Antibody variants against a Rhodospirillales anti-anti-sigma regulatory factor

The target is an anti-anti-sigma regulatory factor from Rhodospirillales: MKALLSHAESVLTVSLDGCLDHTAGSSCQQLIDEIAPIRVSRVVLDLSRVPRIDSVGLGMLHLVRDTVTGIGARMTLRGAPPTVLRLLELTGSDQVFDLE

The starting antibody Fv has a heavy chain (HC) and a light chain (LC), each numbered sequentially: VH: QVQLVQSGAEVKKPGASVKVSCKAFGYTNLFYLIHWVRQAPGQGLEWVGWINFMFGITRYAQKFQGRVTMTRDTSISTAYMELSRLRSDDTAVYYCARMDLRGDYYLDSWGQGTMVTVSS VL: DIQMTQSPSSVSASVGDRVTIACQASQYNGYPVNWYQQRPGKAPQLLIYKTSSLASGVPSRFSGSGSGTDFTLTINSLQPEDFATYYCQQLTRVSMTFGGGTKLEIK

Computed backbone of the complex, before any changes:
């Protein structure tokens, strides 16, 4: 899994590419470290190139959200493919994350 | 090999509450939903809600909003459903059933059911 | 909200007969249908998932089919143990809906 960060005005867009599973741990930590010093009001995680997420990947999304909340920003998940969106819905992630 | 075992039958008066337990055996991970489904005598199956066992997040059928609470204790692999302000039409067998989130989505294991009788 | 309408509500049949049970969703939502068998006094058991896939241990005389809003369960050459109630089920966005059930009785 790799992340591409794009910062415009008060929005940070993070484009993820690859599976969010147990193999993404170091990439997730690197993303957290890159977000922590940034000052924005909104962070958008673009999931359009994330073909699969598992329980470990969901945990990673919660860690990223904690970091985003810690810098005073709001997090949105965008563009999840149908299979990923289905899992997000069945885990109640619309109660935890903004989905679009 | 996977098994769900529920608590025993309950008799309650209108206005009371009931809490049914559902203990899971033979599961190696926490990434599943526990659904609660009830069946009134001679009637069909009615979905009550689910709890995500790993995260504790819940979703309830609109009919039960405000009267049902689902919880779990991961240390003893047990889910709970509590239904309050009971009335006679809550008389039913209450089943717990598992949906594994690591594959296709269906109820792959069912508890034996817990009869809840509400009578004055 | 999706409603699942099963037909017939009951059917009488003999051992060896072929029975078809229909299940219709009130609107298309793109999700497959699962089927459960419930013997008298017992919890339901998974019979068919993803519309047409047999659950482990289910005999090949059972089959499921369908698409869109129309789904069927077929039992070929009924056996004594097949006399039970059958439920279709479809997930919705964040919930699930069961059909009303079809009771299969011995003639």
């Amino acid at each position: 899994m790799k992340a591409l960060l794009s910062h415009a005005e008060s929005v940070l867009t993070v484009s993820l590419d690859g599976c969010l599973d147990h193999t993404a741990g170091s990439s997730c930590q690197q993303l957290i470290d890159e977000i922590a010093p940034i000052r924005v009001s909104r962070v958008v995680l673009d999931l359009s190139r994330v073909p699969r997420i598992d329980s470990v990947g969901l945990g990673m999304l919660h860690l990223v959200r904690d970091t985003v909340t810690g810098i005073g920003a709001r997090m949105t998940l965008r563009g999840a493919p149908p299979t990923v969106l289905r899992l997000l819905e069945l885990t109640g992630s619309d109660q935890v994350f903004d989905l679009e | 090999q996977v098994q769900l075992v529920q608590s025993g039958a309950e008799v309650k008066k209108p206005g009371a509450s009931v809490k049914v337990s559902c203990k899971a055996f033979g599961y190696t991970n926490l990434f599943y939903l526990i659904h609660w489904v009830r069946q009134a005598p001679g009637q069909g199956l009615e979905w009550v809600g689910w709890i995500n066992f790993m995260f504790g997040i819940t979703r309830y059928a609109q009919k039960f909003q405000g009267r049902v609470t689902m919880t779990r204790d991961t240390s003893i692999s047990t889910a709970y459903m509590e239904l309050s302000r009971l009335r006679s039409d809550d008389t039913a067998v209450y089943y717990c059933a598992r949906m594994d989130l690591r594959g296709d989505y269906y109820l792959d294991s069912w508890g034996q059911g817990t009869m809840v009788t509400v009578s004055s | 909200d999706i409603q699942m309408t099963q037909s017939p509500s009951s059917v009488s049949a003999s051992v060896g007969d072929r029975v078809t049970i229909a299940c219709q969703a009130s609107q298309y939502n793109g999700y497959p249908v699962n089927w459960y068998q419930q013997r008298p006094g017992k919890a339901p058991q998974l019979l068919i998932y993803k519309t047409s896939s047999l659950a482990s241990g289910v005999p090949s005389r059972f089959s499921g089919s369908g698409s869109g809003t129309d789904f069927t369960l077929t039992i070929n050459s009924l056996q004594p143990e097949d006399f039970a109630t059958y439920y279709c089920q479809q997930l919705t966005r964040v919930s699930m809906t069961f059909g009303g059930g079809t009771k299969l009785e011995i003639k």

All structures and binding outcomes here are computed, with no measurements behind them.

HC F55 rests on target L58, while HC R59 forms a salt bridge with target D94 and touches Q95. Is the variant with F to A at position 55 and R to Q at position 59 worth pursuing?

Result: No, it is predicted to bind far worse. No reliable pose emerges, and either the lost ring or the lost charge could be responsible.

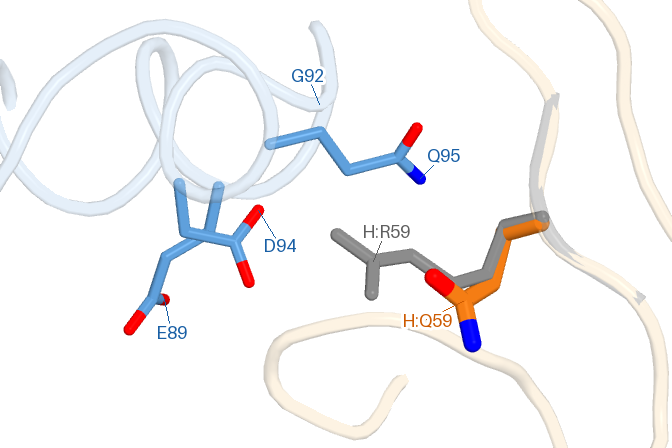
HC R to Q at position 59 near target D94 and Q95, with the old side chain gray, the new one orange and target residues blue. In every panel, a dashed line is a polar contact in that particular model; the description keeps to bonds found in a majority of the models.

HC Y105 lies against target R86 and L90, and LC L91 also meets R86. Would Y to E at HC position 105 and L to D at LC position 91 make the binder better?

Result: Probably not; it models worse. Its placement is uncertain, but acids near an arginine apparently cannot make up for the lost packing.

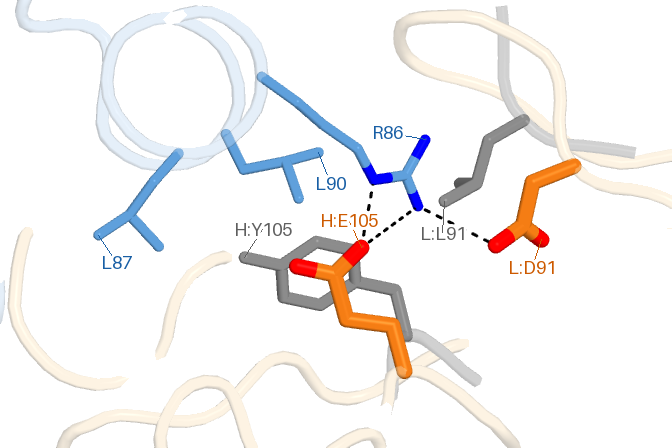
HC Y to E at position 105 and LC L to D at position 91, near target R86 and L90.

HC F31 nestles among target D54, S55, L58, L87 and T91, sharing L58 with HC F55. Should I expect F to S at position 31 and F to L at position 55 to boost binding?

Result: No, expect a steep decline. There is no dependable pose; smaller side chains may leave this partly hydrophobic patch poorly covered.

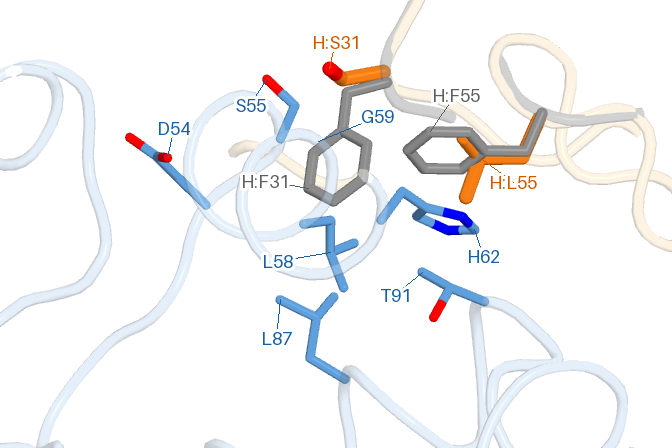
HC F to S at position 31 and F to L at position 55, near target S55, L58 and T91.

HC F55 contacts target L58, and LC L91 contacts target R86. In which direction do F to N at HC position 55 and L to D at LC position 91 push binding?

Result: Nowhere much; the prediction stays about level and the template stands. HC N55 and N52 hydrogen-bond to the backbone of target T91 and L90, respectively, and LC D91 forms a salt bridge with target R86. These polar gains may offset lost hydrophobic contact.

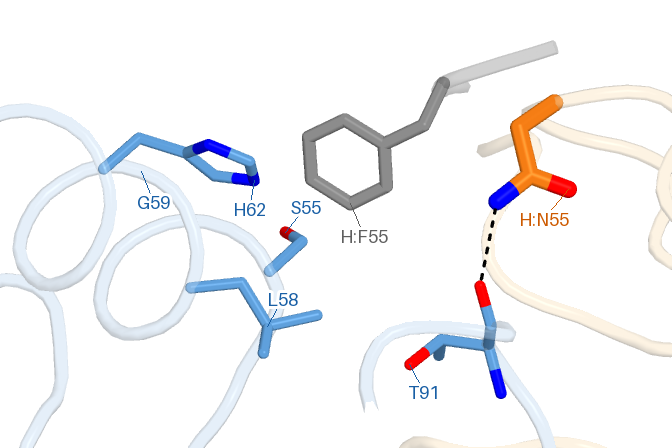
HC F to N at position 55, near target L58 and T91.

HC Y105 covers target R86 and L90. Is Y to F at position 105 worth pursuing?

Result: No, predicted binding is worse, with no trustworthy pose. Only the hydroxyl is removed, so it seems to matter, though the contacts do not show why.

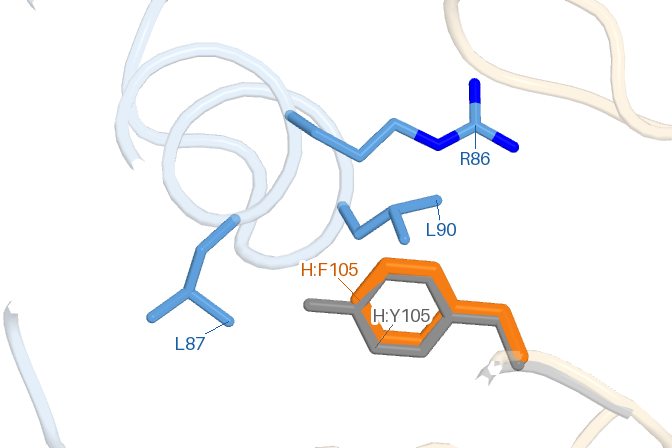
HC Y to F at position 105, near target R86 and L90.

HC F55 leans on target L58, and HC Y105 on target R86 and L90. Would F to H at position 55 and Y to V at position 105 improve the binder?

Result: Probably not; it models far worse. Its contacts are unresolved. Valine may be too short to replace tyrosine, but histidine could also contribute.

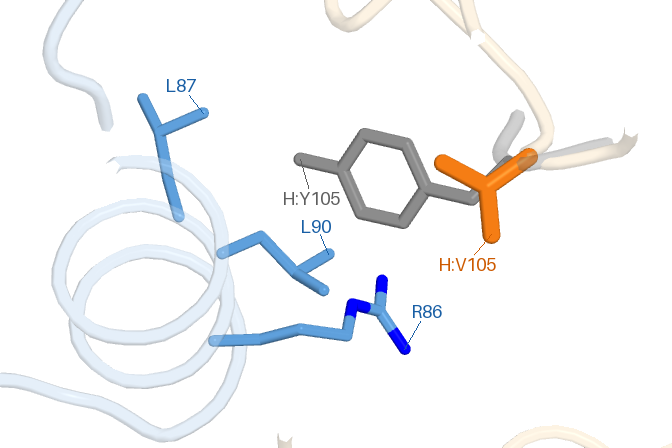
HC Y to V at position 105, near target R86 and L90.

HC L33 grazes target L90, and HC N52 only brushes target L90 and T91. Should I expect a boost from L to D at position 33 and N to M at position 52?

Result: No, expect a large drop. The variant cannot be placed reliably. A charge beside leucine, or added bulk near the target backbone, may be costly.

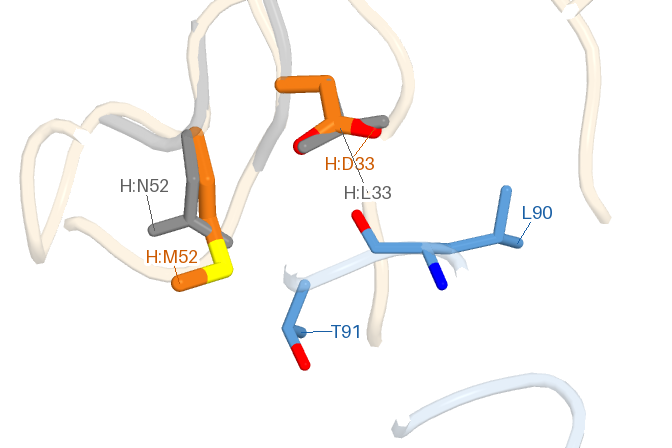
HC L to D at position 33 and N to M at position 52, near target L90 and T91.

LC L91 sits against target R86. In which direction does L to D at position 91 alone push binding?

Result: Predicted binding stays roughly put, and the template is kept. LC D91 still touches target R86 and adds a salt bridge, HC N52 bonds to the target L90 backbone, and HC F55 reaches target T91. Stripping water from the charges may cancel the gain. This also points to HC E105 as the liability in its earlier pairing with LC D91.

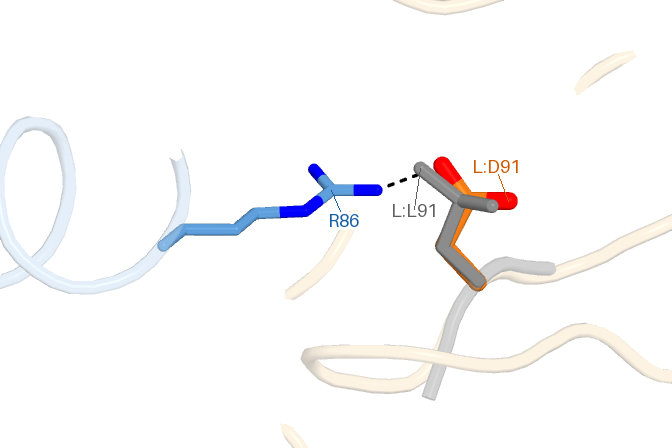
LC L to D at position 91, beside target R86.

HC Y105 presses on target R86 and L90. Is Y to W at position 105 worth pursuing?

Result: No, it is computed to bind worse, and its pose is unclear. Since phenylalanine also falls short, the site seems to favor tyrosine's particular shape and polarity.

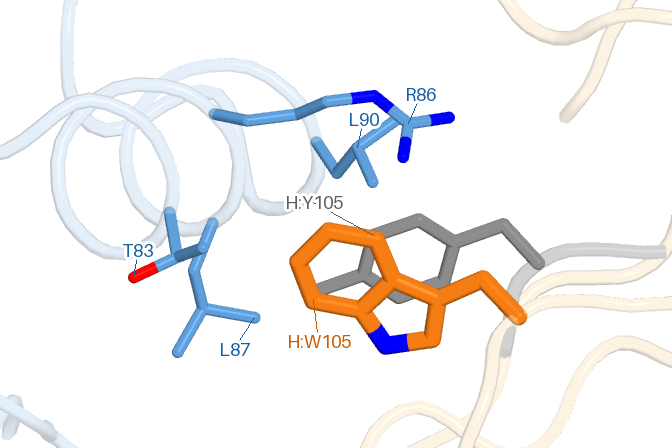
HC Y to W at position 105, near target T83, R86 and L90.

HC F55 touches target L58, while HC R59 pairs with target D94 and meets Q95. Would F to M at position 55 and R to Y at position 59 make the binder better?

Result: Probably not; the prediction is far worse, with no settled pose. Both variants lacking HC R59 fare badly, suggesting its salt bridge matters, although both also alter HC position 55.

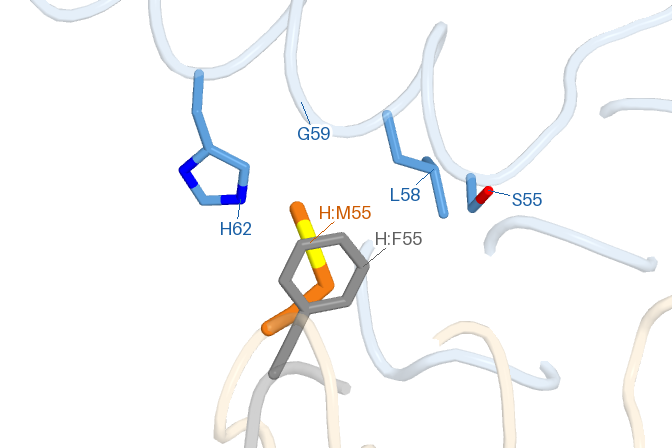
HC F to M at position 55, near target L58 and H62.

HC F55 rests on target L58, and HC I57 on target G92. Should I expect F to Y at position 55 and I to T at position 57 to boost binding?

Result: Yes, a boost is predicted, and this becomes the template. HC Y55 spans target L58 and T91. HC T57 keeps the G92 contact and hydrogen-bonds to the target T91 backbone, while HC N52 bonds to that of L90. Adding hydrogen bonds without sacrificing packing may explain the gain, though neither mutation is tested alone.

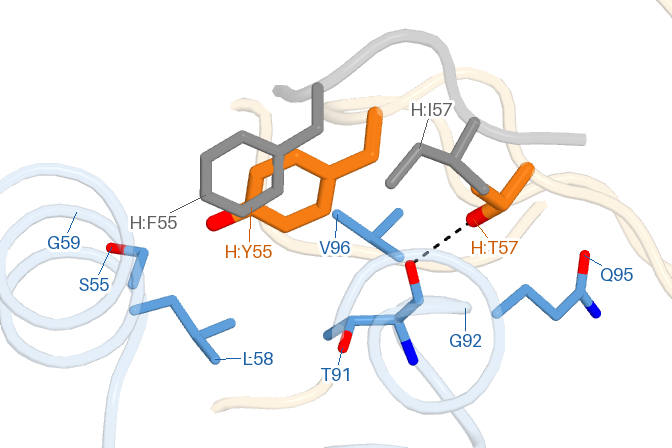
HC F to Y at position 55 and I to T at position 57, near target L58, T91 and G92.

HC F31 contacts target D54, S55, L58, L87 and T91, and HC Y105 contacts target R86 and L90. Which way do F to Y at position 31 and Y to W at position 105 push binding?

Result: Sharply downward in the prediction, leaving no reliable pose. Tryptophan is already unfavorable alone, and an extra hydroxyl at HC position 31 may add crowding.

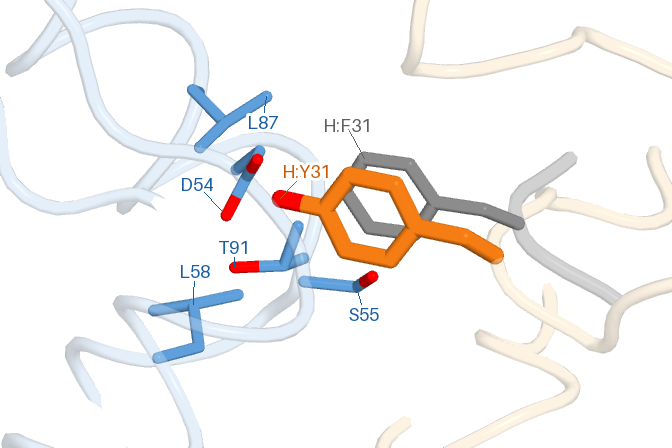
HC F to Y at position 31, near target D54, L58 and L87.

LC Y31 lies against target R86. Is Y to D at position 31 worth pursuing?

Result: Yes, it is predicted to bind better and joins the template. LC D31 forms a salt bridge with target R86, the likely source of the gain. LC V94 also picks up target L90, while LC R93 loses its packing against target E89.

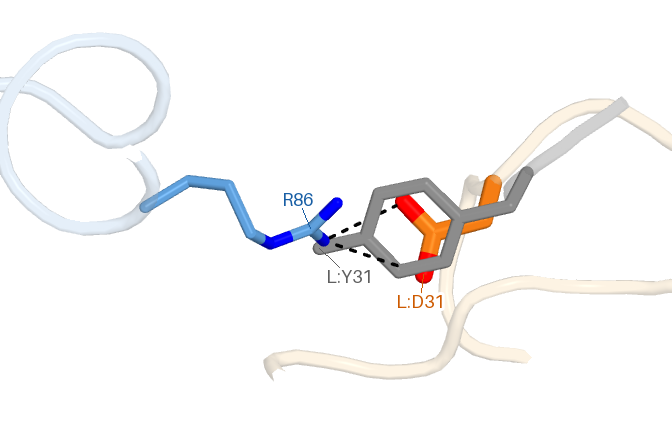
LC Y to D at position 31, beside target R86.

In this template HC L33 touches target L90, and LC V94 touches target E89 and L90. Would L to N at HC position 33 and V to K at LC position 94 improve the binder?

Result: Probably, yes; it models better, and both mutations are kept. HC N33 takes over from HC N52 in bonding to the target L90 backbone, and LC K94 lies against target E89 without a salt bridge. HC N52 and M99 gain contact with target T91 and L90, respectively. The HC T58 backbone bonds to target Q95, while the LC R93 backbone loses its bond to target R86. Either the new amide or a positive charge near E89 could help.

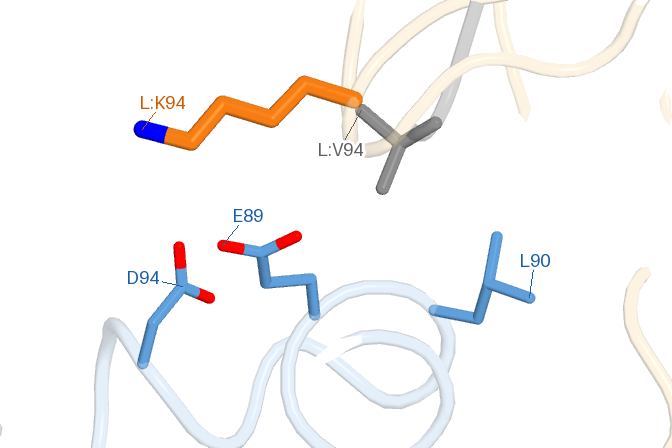
LC V to K at position 94, near target E89, L90 and D94.

HC N33 bonds to the target L90 backbone, and HC L101 covers target L87 and L90. Should I expect a boost from N to D at position 33 and L to V at position 101?

Result: No, expect a large decline, so the template stays. No pose is dependable, but aspartate cannot donate asparagine's hydrogen bond, and valine may fall short of the target leucines.

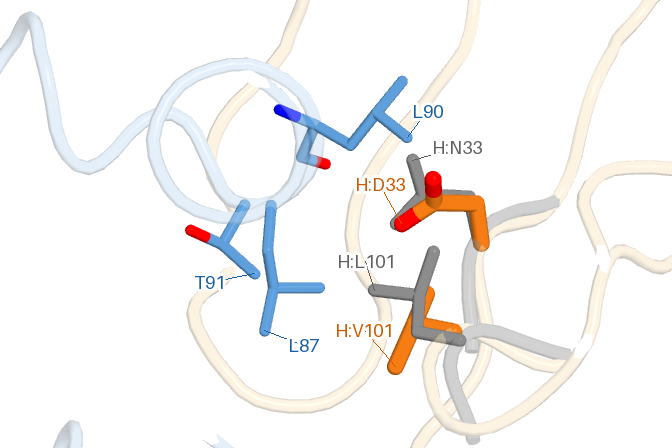
HC N to D at position 33 and L to V at position 101, near target L87 and L90.

The best design carries HC N33, Y55 and T57 with LC D31 and K94, and is predicted to bind far better than the start, with a confidently modelled interface: VH: QVQLVQSGAEVKKPGASVKVSCKAFGYTNLFYNIHWVRQAPGQGLEWVGWINFMYGTTRYAQKFQGRVTMTRDTSISTAYMELSRLRSDDTAVYYCARMDLRGDYYLDSWGQGTMVTVSS VL: DIQMTQSPSSVSASVGDRVTIACQASQYNGDPVNWYQQRPGKAPQLLIYKTSSLASGVPSRFSGSGSGTDFTLTINSLQPEDFATYYCQQLTRKSMTFGGGTKLEIK

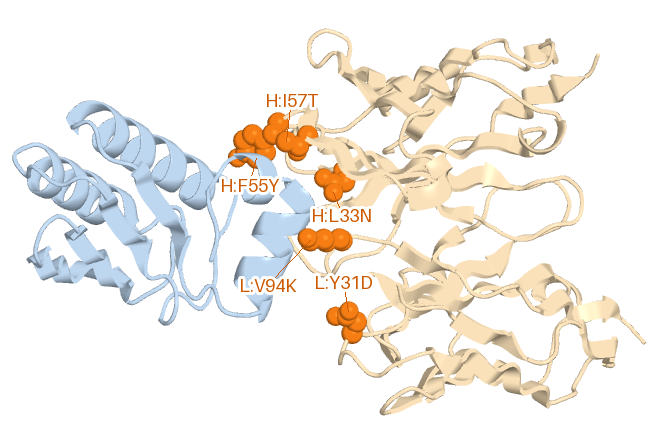
The final complex, with the target pale blue, the binder pale orange and side chains that differ from the start as orange spheres.

What does this target want from a binder? The predictions favor aromatic and hydrophobic cover over target L58, L87, L90 and T91, supplied by HC F31, W50, Y55, L101 and Y105. They also favor small, neutral hydrogen-bond donors, HC N33 and T57, facing the target backbone at L90 and T91. Complementary charges complete the site: LC D31 for target R86, LC R93 and K94 near target E89, and HC R59 for target D94. Not every salt bridge pays, as aspartate at LC position 91 brings no predicted gain.

The predictions argue most directly against replacing HC Y105, even with another aromatic. With less certainty, because these mutations come in pairs, they disfavor aspartate at HC position 33, methionine at HC position 52, and replacing HC F31, R59 or L101.